# Antibody Fv variants against a DUF2493 domain-containing protein

Target, a DUF2493 domain-containing protein: MKVIIAGGRDFQDYDTLKLKCNFTLSKSIDVEVVSGTCKGVDLLGERYAKEKDYPVKQFPADWSKGKSAGPIRNKQMAEYADGLIAFWDGKSKGTKNMIDLALSKGLKVQVYNY

Starting Fv, with heavy and light chains each numbered sequentially: VH: QVQLVQSGAEVKKPGASVKVSCKASGYTIDDFHMHWVRQAPGQGLEWMGRIFPLFDRTKYAPRLQDRVTMTRDTSTSTVYMELSSLRSEDTAVYYCARMGWHYDDYWGQGTTVTVSS VL: DVVMTQSPLSLPVTLGQPASISCKSSQSLLFGGNPNDLNWFQQRPGQSPRRLIYWGSNRASGVPDRFSGSGSGTDFTLKISRVEAEDVGVYYCMQDYKGGETFGQGTRLEIK

In silico complex, binder last:
């Protein structure tokens, strides 16, 4: 199971992230965490992977491409992965883009609002 | 506990539309896909489509996409499936189902739709 | 569209004997590695469908261990090691690869 863990850059609640990821992934096997490498949820997701001894696949954005860098990277992640766990404040456009791309690619999707 | 309760049986004429409701309790409907599956008398299961209620995001089976619409009302925890331009072959039991990543499925009781002249 | 083809469509079985149902998909359900997006459902007479197997071989909660799934890619099998009277019903494979779902035609299991 290749899973994107993505969400708001302002999210800092690792205990909640850990609880929700443990629940969502409780029946998953061979987990690999896919990270966009941003602050907040992305980095907490990488921390979660380290604590679980899950491998991490990173997709950093090429910010030299301007405002399209995030969406391009998110599309690459959606093409690679099998699922998305998102932590979304209901407002972040970057997180909404990631969720929209995952849904359009037919990934398994779980959203946790904060 | 999770429950899915569907609206009652319907009898329709060819060319009409039907709208079946699925009221959820025991969870937040925003967080999970809701699927619709139908079964004609004596026949197999046919997936009709799904909705992700948080984003009102739908995907429909290609054979039905021109006639099916799925909507939600999060304030009443209800998902709807509407099928238009009904034909006799649309006579079936229609199920809503929460299917997802946890593989802890919940099915509605089914709604019989009969299309006859 | 991914087409799911089951065989046999009718399966009379003696109580206590094994049963085997084949499912073939028109394309591989193994993309980017495991797991396969292949499920098995049981529908007992007059009941809603029940998931037995997900990801090709994983038993759903509460499913007896006499049910097992195997296979990968395009070819999948559901086995019942010893058929019991309560196993009468129709069995469906279902793919859920990339958010499109397709059922097989169903296999009617009956006690002969």
């Amino acid at each position: 199971m290749k899973v994107i863990i993505a969400g708001g850059r302002d999210f800092q609640d690792y205990d909640t992230l850990k609880l929700k990821c443990n629940f969502t992934l409780s029946k998953s096997i061979d987990v690999e965490v896919v990270s966009g490498t941003c602050k907040g949820v992305d980095l907490l997701g990488e921390r979660y992977a380290k604590e679980k001894d899950y491998p991490v696949k990173q997709f950093p954005a090429d910010w030299s491409k301007g405002k399209s860098a995030g969406p391009i990277r998110n599309k690459q992640m959606a093409e690679y992965a099998d699922g998305l766990i998102a932590f979304w404040d209901g407002k972040s456009k970057g997180t909404k883009n990631m969720i929209d791309l995952a849904l359009s690619k037919g990934l398994k999707v779980q959203v946790y609002n904060y | 506990q999770v429950q899915l309760v569907q609206s009652g049986a319907e009898v329709k004429k060819p060319g009409a539309s039907v709208k079946v409701s699925c009221k959820a309790s025991g969870y937040t409907i925003d967080d999970f896909h809701m699927h619709w599956v139908r079964q004609a008398p004596g026949q197999g299961l046919e997936w009709m489509g799904r909705i992700f209620p948080l984003f009102d995001r739908t995907k429909y089976a290609p054979r039905l996409q021109d006639r099916v619409t799925m909507t939600r009302d999060t304030s009443t925890s209800t998902v709807y499936m509407e099928l238009s331009s009904l034909r006799s072959e649309d006579t079936a039991v229609y199920y809503c189902a929460r299917m997802g990543w946890h593989y802890d499925d919940y099915w509605g009781q089914g709604t019989t739709v009969t299309v006859s002249s | 569209d991914v087409v799911m083809t089951q065989s046999p469509l009718s399966l009379p079985v003696t109580l206590g004997q094994p049963a085997s149902i084949s499912c073939k998909s028109s394309q591989s359900l193994l993309f980017g590695g495991n797991p396969n997006d292949l499920n098995w459902f049981q529908q007992r007479p007059g009941q809603s469908p029940r998931r037995l197997i997900y990801w090709g071989s994983n038993r759903a909660s509460g499913v007896p261990d006499r049910f097992s799934g195997s296979g990968s890619g395009t070819d999948f099998t559901l086995k019942i090691s010893r058929v019991e009277a309560e196993d009468v019903g129709v069995y469906y494979c279902m793919q859920d690869y990339k958010g499109g779902e397709t059922f097989g035609q169903g296999t009617r299991l009956e006690i002969k």

All structures and binding effects are computational predictions, and none is an experimental measurement.

## 1. Heavy D31R+L54T

In the starting sequence, the first parent, heavy D31 makes a backbone hydrogen bond to target Q110, and heavy L54 rests against target W88 and V111. Heavy D31R+L54T is predicted to be damaging. The mutant has no reliably modelled pose, so the charge reversal and the smaller nonpolar surface both remain possible causes.

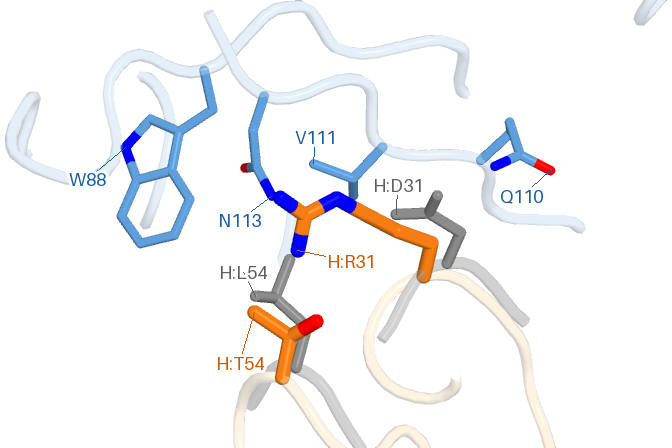
Heavy D31R+L54T is overlaid on the parent pose, with old side chains gray, new ones orange, and target W88, Q110, V111 and N113 blue. Each close-up shows one of several predicted models, with close polar atoms joined by dashes; the text counts only contacts that most of the models share.

## 2. Light D37Y

Light D37Y replaces a CDR-L1 aspartate that only grazes target K108. Predicted affinity decreases, and the binding geometry is uncertain. A small acidic residue may suit the neighboring lysine better than a bulky, neutral ring.

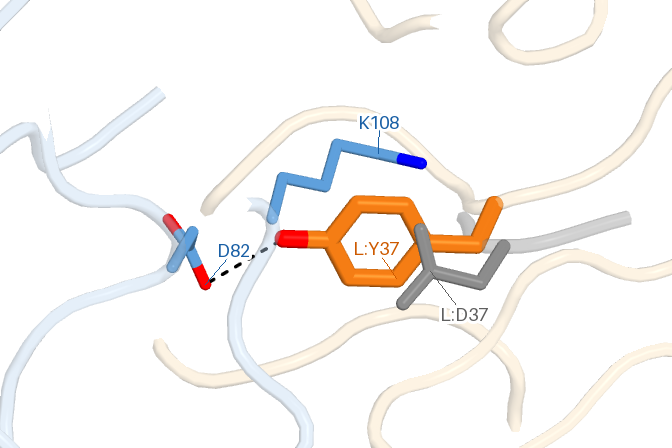
Light D37Y is shown with target D82 and K108.

## 3. Heavy W101V

Heavy W101, in CDR-H3, lies among target V3, T24, L25, G83, L84, I85 and K108. Its replacement by valine is computed to be unfavorable. No dependable pose emerges, but valine is probably too short to span this largely nonpolar patch.

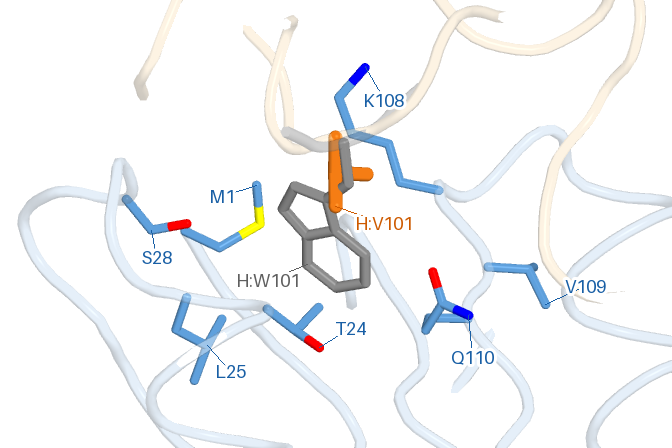
Heavy W101V is overlaid on the parent pose near target T24, L25 and K108.

## 4. Heavy W101K

Heavy W101K puts a flexible, charged side chain in place of the same tryptophan. Predicted affinity again decreases, with the new contacts unresolved. Lysine lacks the broad ring surface, and its charge may be poorly accommodated near target L25, I85 and K108.

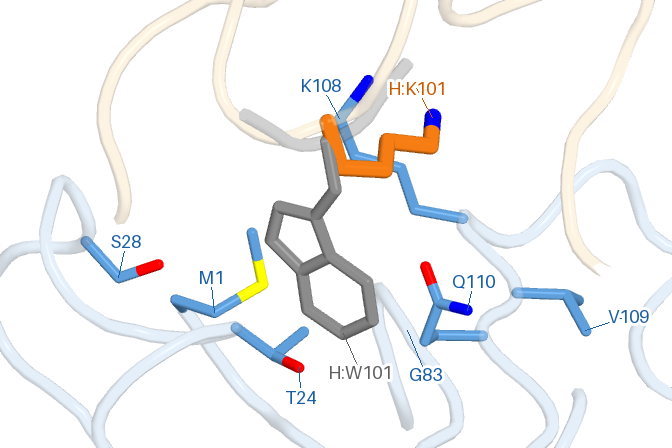
Heavy W101K is overlaid on the parent pose near target T24, G83 and K108.

## 5. Heavy D31Q+W101Y

Heavy D31Q+W101Y alters both the aspartate bonded to target Q110 and the tryptophan against target L25 and I85. The pair is predicted to be damaging and cannot be placed with confidence. Even an aromatic substitute may cover too little of the tryptophan site, although its effect is not isolated.

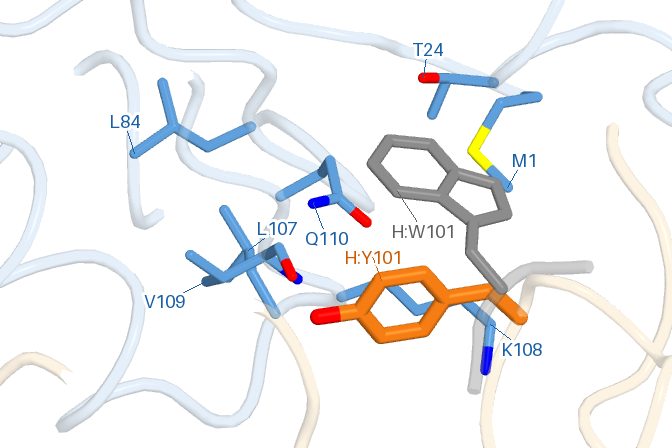
Heavy W101Y is overlaid on the parent pose near target T24, L84 and K108.

## 6. Heavy H33W

Heavy H33W enlarges a CDR-H1 residue in marginal contact with target L103. Predicted affinity increases greatly, and this mutant becomes the parent sequence.

Heavy W33 packs against target L103 and hydrogen-bonds to the backbone of target V109. The indole probably helps by supplying both a wide nonpolar face and a well-placed NH donor. Heavy F32, L54 and F55 also gain contacts with target F23, N113 and V111, respectively. Meanwhile, heavy F52 leaves target L103, heavy H102 leaves target T24, and heavy D104 loses its salt bridge to target K27.

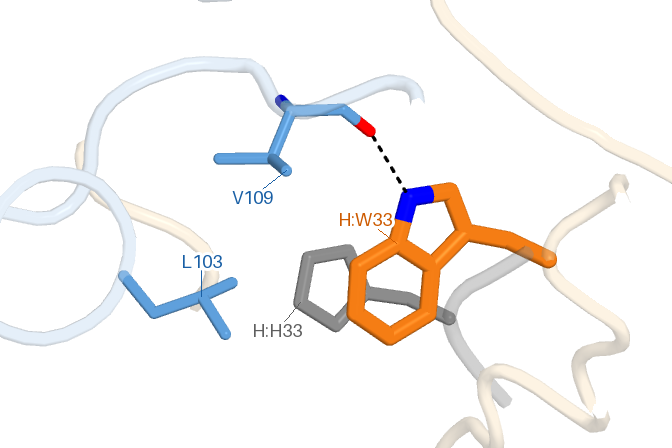
Heavy H33W is shown with target L103 and V109.

## 7. Heavy W101Y + light Y54E

This mutant combines heavy W101Y, at the patch around target L25 and I85, with light Y54E, at a framework residue lying against target K27. It is computed to be strongly unfavorable and yields no trustworthy pose. Any attraction between glutamate and the lysine apparently fails to offset lost aromatic packing at one or both sites.

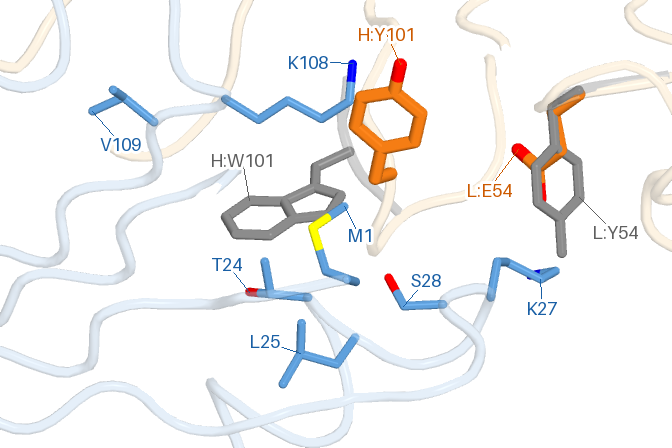
Heavy W101Y + light Y54E is overlaid on the parent pose near target L25, K27 and K108.

## 8. Heavy D31K+R57T + light N34D+S61R

Heavy D31K+R57T changes the aspartate beside target Q110 and Y112, and an arginine that salt-bridges target D100 and contacts L103. Light N34D+S61R changes an asparagine with no stable contact and a serine skimming target K27. Predicted affinity decreases sharply. Without a reliable pose, the loss cannot be traced to any one of these charge changes.

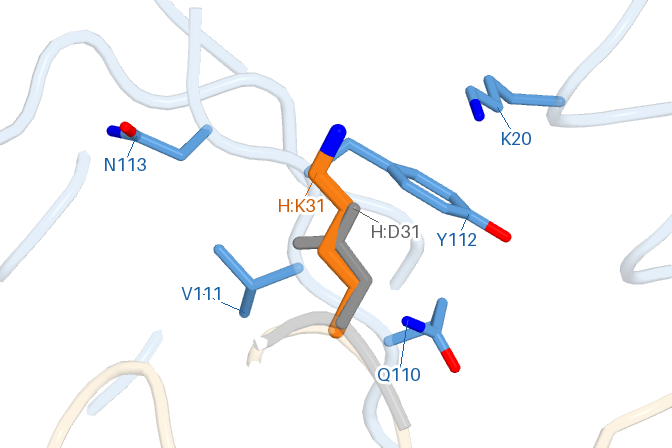
Heavy D31K is overlaid on the parent pose near target K20, Q110 and Y112.

## 9. Heavy D104F + light G32Y+W55I+K98Y

The replacements are heavy D104F + light G32Y+W55I+K98Y. In the parent, heavy D104 brushes target F23 and light G32 brushes target K2 and D82, while light W55 sits against target M1 and S28 and light K98 against target G106. The set is predicted to be severely damaging. Its geometry is unresolved, leaving crowding by the added rings and loss of existing packing as possible explanations.

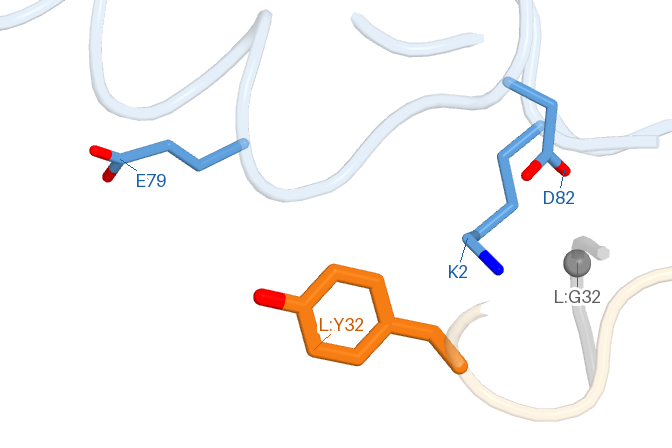
Light G32Y is overlaid on the parent pose near target K2, E79 and D82.

## 10. Heavy F52P

Heavy F52P removes a CDR-H2 aromatic ring that contacts target V111. The replacement is predicted to be tolerated, with essentially no change, and is not carried forward. Proline makes no persistent contact, but heavy D30 gains a backbone hydrogen bond to target N113 and light N34 meets target D82. These may compensate, or the ring may contribute little.

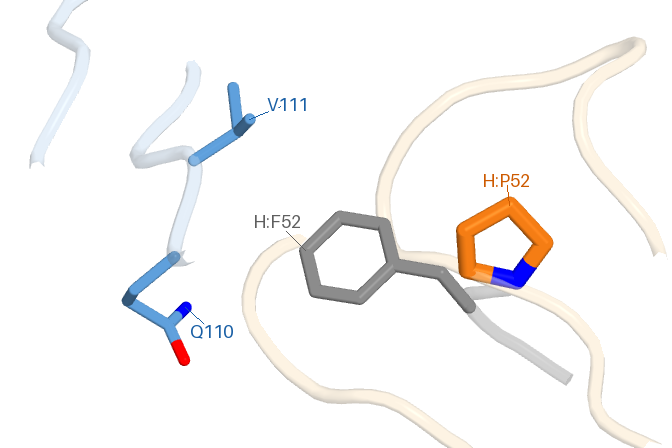
Heavy F52P is shown with target Q110 and V111.

## 11. Light W55Y

Light W55Y shrinks the CDR-L2 ring that covers target M1 and S28. Predicted affinity decreases markedly. Tyrosine makes only glancing contact with target M1, K27, S28 and K108. Light N34 gains a hydrogen bond to the target M1 backbone, but heavy F55 parts from target V111 and light K98 from target G106. In this background, the smaller ring seems unable to maintain close packing.

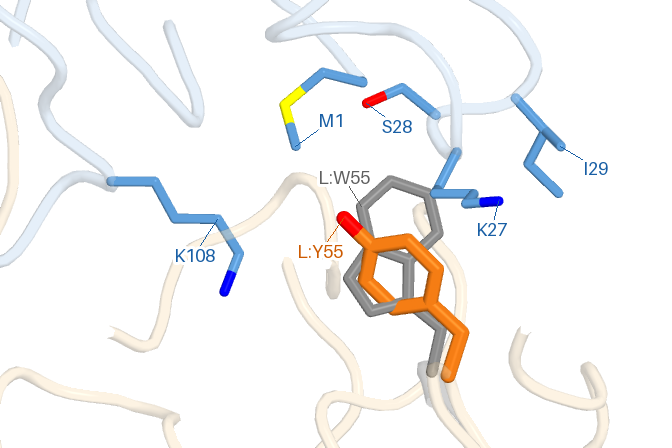
Light W55Y is shown with target M1, K27, S28, I29 and K108.

## 12. Light K98L

Light K98, in CDR-L3, rests on target G106. Leucine here is computed to be highly unfavorable, and no credible pose results. The long, unbranched shape or the charge of lysine may matter, but the parent contact alone does not explain so large an effect.

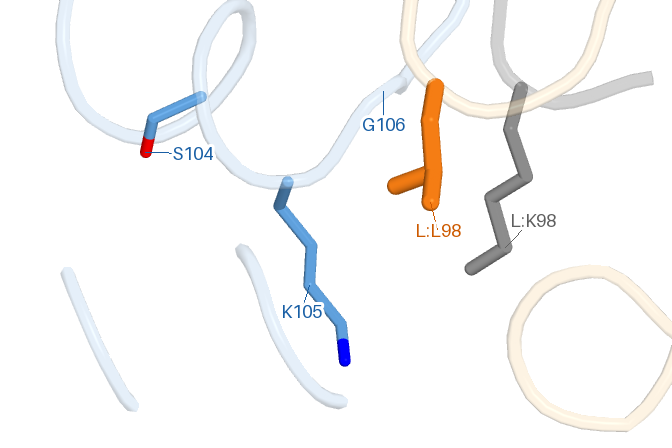
Light K98L is shown with target S104, K105 and G106.

## 13. Heavy D31L+F55V+Y103S + light G100P

This mutant carries heavy D31L+F55V+Y103S + light G100P. Beforehand, heavy D31 engages target Q110 and Y112, heavy F55 covers target W88, I99 and V111, heavy Y103 grazes target K27 and K108, and light G100 has no consistent partner. The combination is predicted to be very damaging. Its pose is uncertain, and reduced packing or a loop constrained by proline could each contribute.

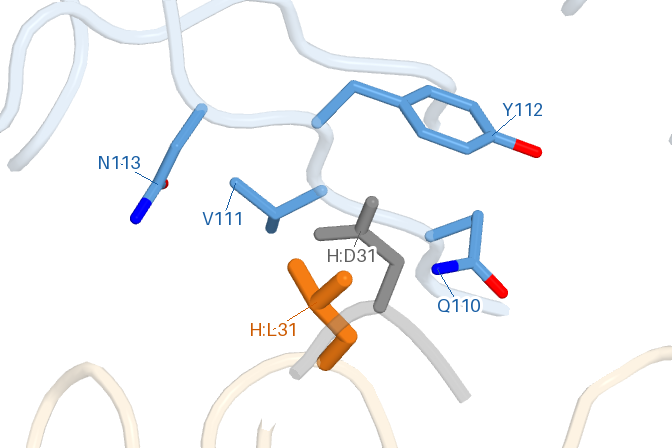
Heavy D31L is shown with target Q110, V111, Y112 and N113.

## 14. Heavy F55I+R57Y

Heavy F55I+R57Y replaces the phenylalanine on target W88, I99 and V111, and the arginine that pairs with target D100 and touches L103. The pair is computed to be strongly favorable, and both replacements join heavy H33W in the parent sequence.

Heavy I55 retains only target W88, and heavy Y57 retains target L103 without the salt bridge. Heavy F52 and W101 both gain contact with target Q110. A better overall fit may outweigh the lost interactions, but neither replacement can be credited separately.

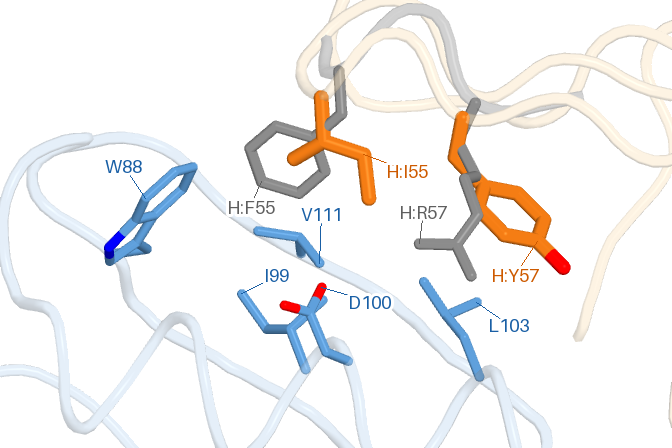
Heavy F55I+R57Y is shown with target W88, I99, D100, L103 and V111.

## 15. Heavy Y57V+H102L + light D37Y+Y54Q

Heavy Y57V+H102L replaces the tyrosine on target L103 and a histidine that contacts target F23 and makes a backbone hydrogen bond to K27. Light D37Y+Y54Q replaces an aspartate now salt-bridged to target K108 and the ring against target K27. Predicted affinity decreases steeply, and the complex cannot be modelled with confidence. Light D37Y, unfavorable alone in mutant 2, plausibly accounts for part of the loss.

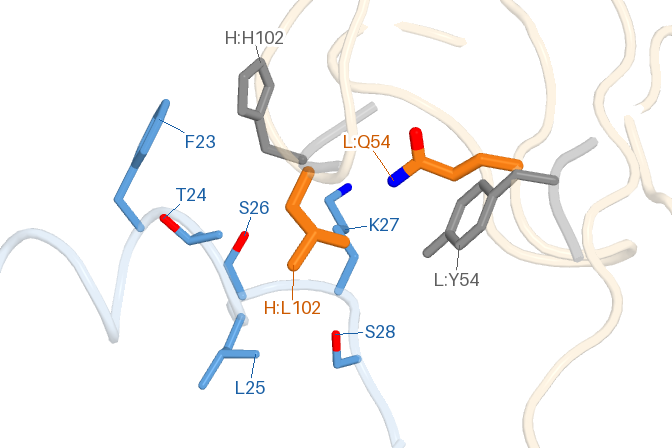
Heavy H102L + light Y54Q is shown with target F23, T24 and K27.

## 16. Heavy Y57F

Heavy Y57F removes the hydroxyl from the ring against target L103. The replacement is computed to be unfavorable. Phenylalanine keeps that packing, so the contacts do not explain the difference. A polar tip may suit this position, perhaps through its interaction with solvent.

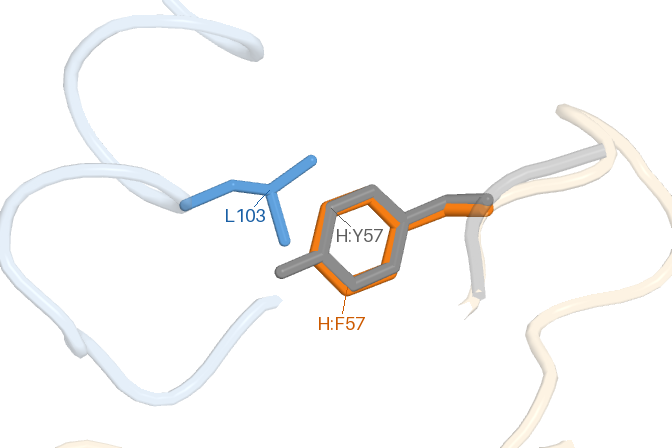
Heavy Y57F is shown with target L103.

## 17. Heavy D30T+H102Y + light W55Y+N58K

Here heavy D30T+H102Y accompanies light W55Y+N58K. In the parent, heavy D30 and light N58 lack stable contacts, heavy H102 engages target F23 and K27, and light W55 lies against target M1, S28 and K108. The combination is predicted to be advantageous and is carried forward whole.

Heavy T30 grazes target V111, heavy Y102 packs against target F23 and Q110, and light Y55 and K58 both meet target I29. Heavy D31 gains a salt bridge to target K20, and heavy W33 a hydrogen bond to target Q110. Heavy W101 exchanges a hydrogen bond to target S28 for one to the V109 backbone and loses contact with V3, while heavy F52 leaves target Q110. Since light W55Y alone is strongly unfavorable in an earlier parent, the other changes may accommodate it or outweigh its cost.

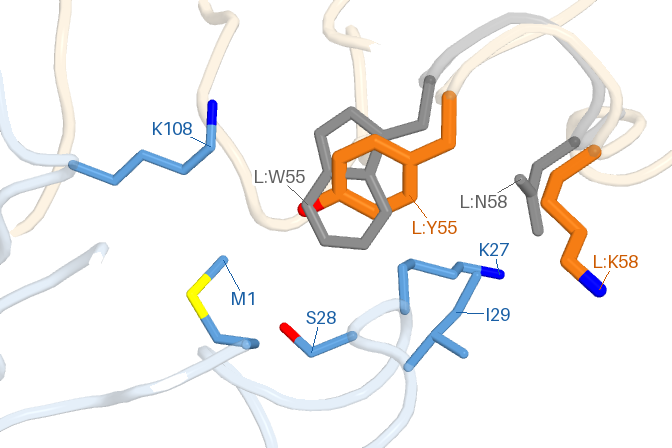
Light W55Y+N58K is shown with target M1, K27, S28, I29 and K108.

## Final design and target preferences

Mutant 17 is the best design overall, with predicted affinity far above that of the start. It carries heavy D30T+H33W+F55I+R57Y+H102Y + light W55Y+N58K.

Final sequence: VH: QVQLVQSGAEVKKPGASVKVSCKASGYTITDFWMHWVRQAPGQGLEWMGRIFPLIDYTKYAPRLQDRVTMTRDTSTSTVYMELSSLRSEDTAVYYCARMGWYYDDYWGQGTTVTVSS VL: DVVMTQSPLSLPVTLGQPASISCKSSQSLLFGGNPNDLNWFQQRPGQSPRRLIYYGSKRASGVPDRFSGSGSGTDFTLKISRVEAEDVGVYYCMQDYKGGETFGQGTRLEIK

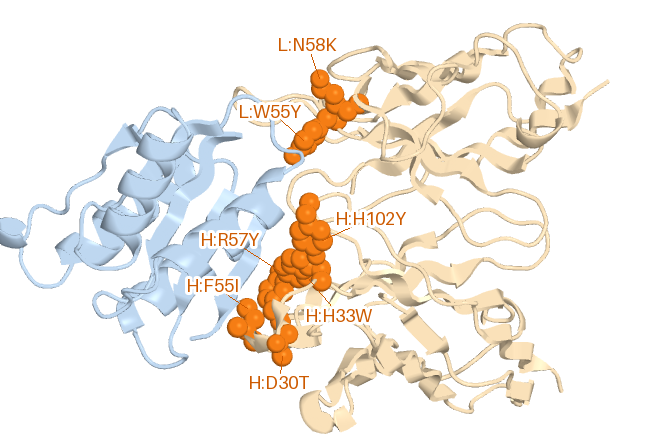
The final complex is shown with the target pale blue, the binder pale orange, and side chains that differ from the start as orange spheres.

The predictions favor large aromatic residues that can also form hydrogen bonds. Tryptophan is preferred at heavy 101, against target T24, L25, I85 and K108, and at heavy 33, against target L103, with both bonding to the exposed strand backbone at target V109. Heavy 57 favors tyrosine over phenylalanine. Isoleucine at heavy 55 on target W88, tyrosine at heavy 102 on target F23, and light Y55 and K58 on target I29 are supported only within combinations. Heavy 52 appears less demanding.

Around these sites, the predictions favor keeping light D37 opposite target K108 and light K98 against target G106. Mutants with several replacements also suggest retaining heavy D31 near target K20 and the ring of light Y54 on target K27. The changes to avoid, as computed, are a small or positively charged residue at heavy 101, tyrosine at light 37, leucine at light 98, and shrinking light W55 on its own.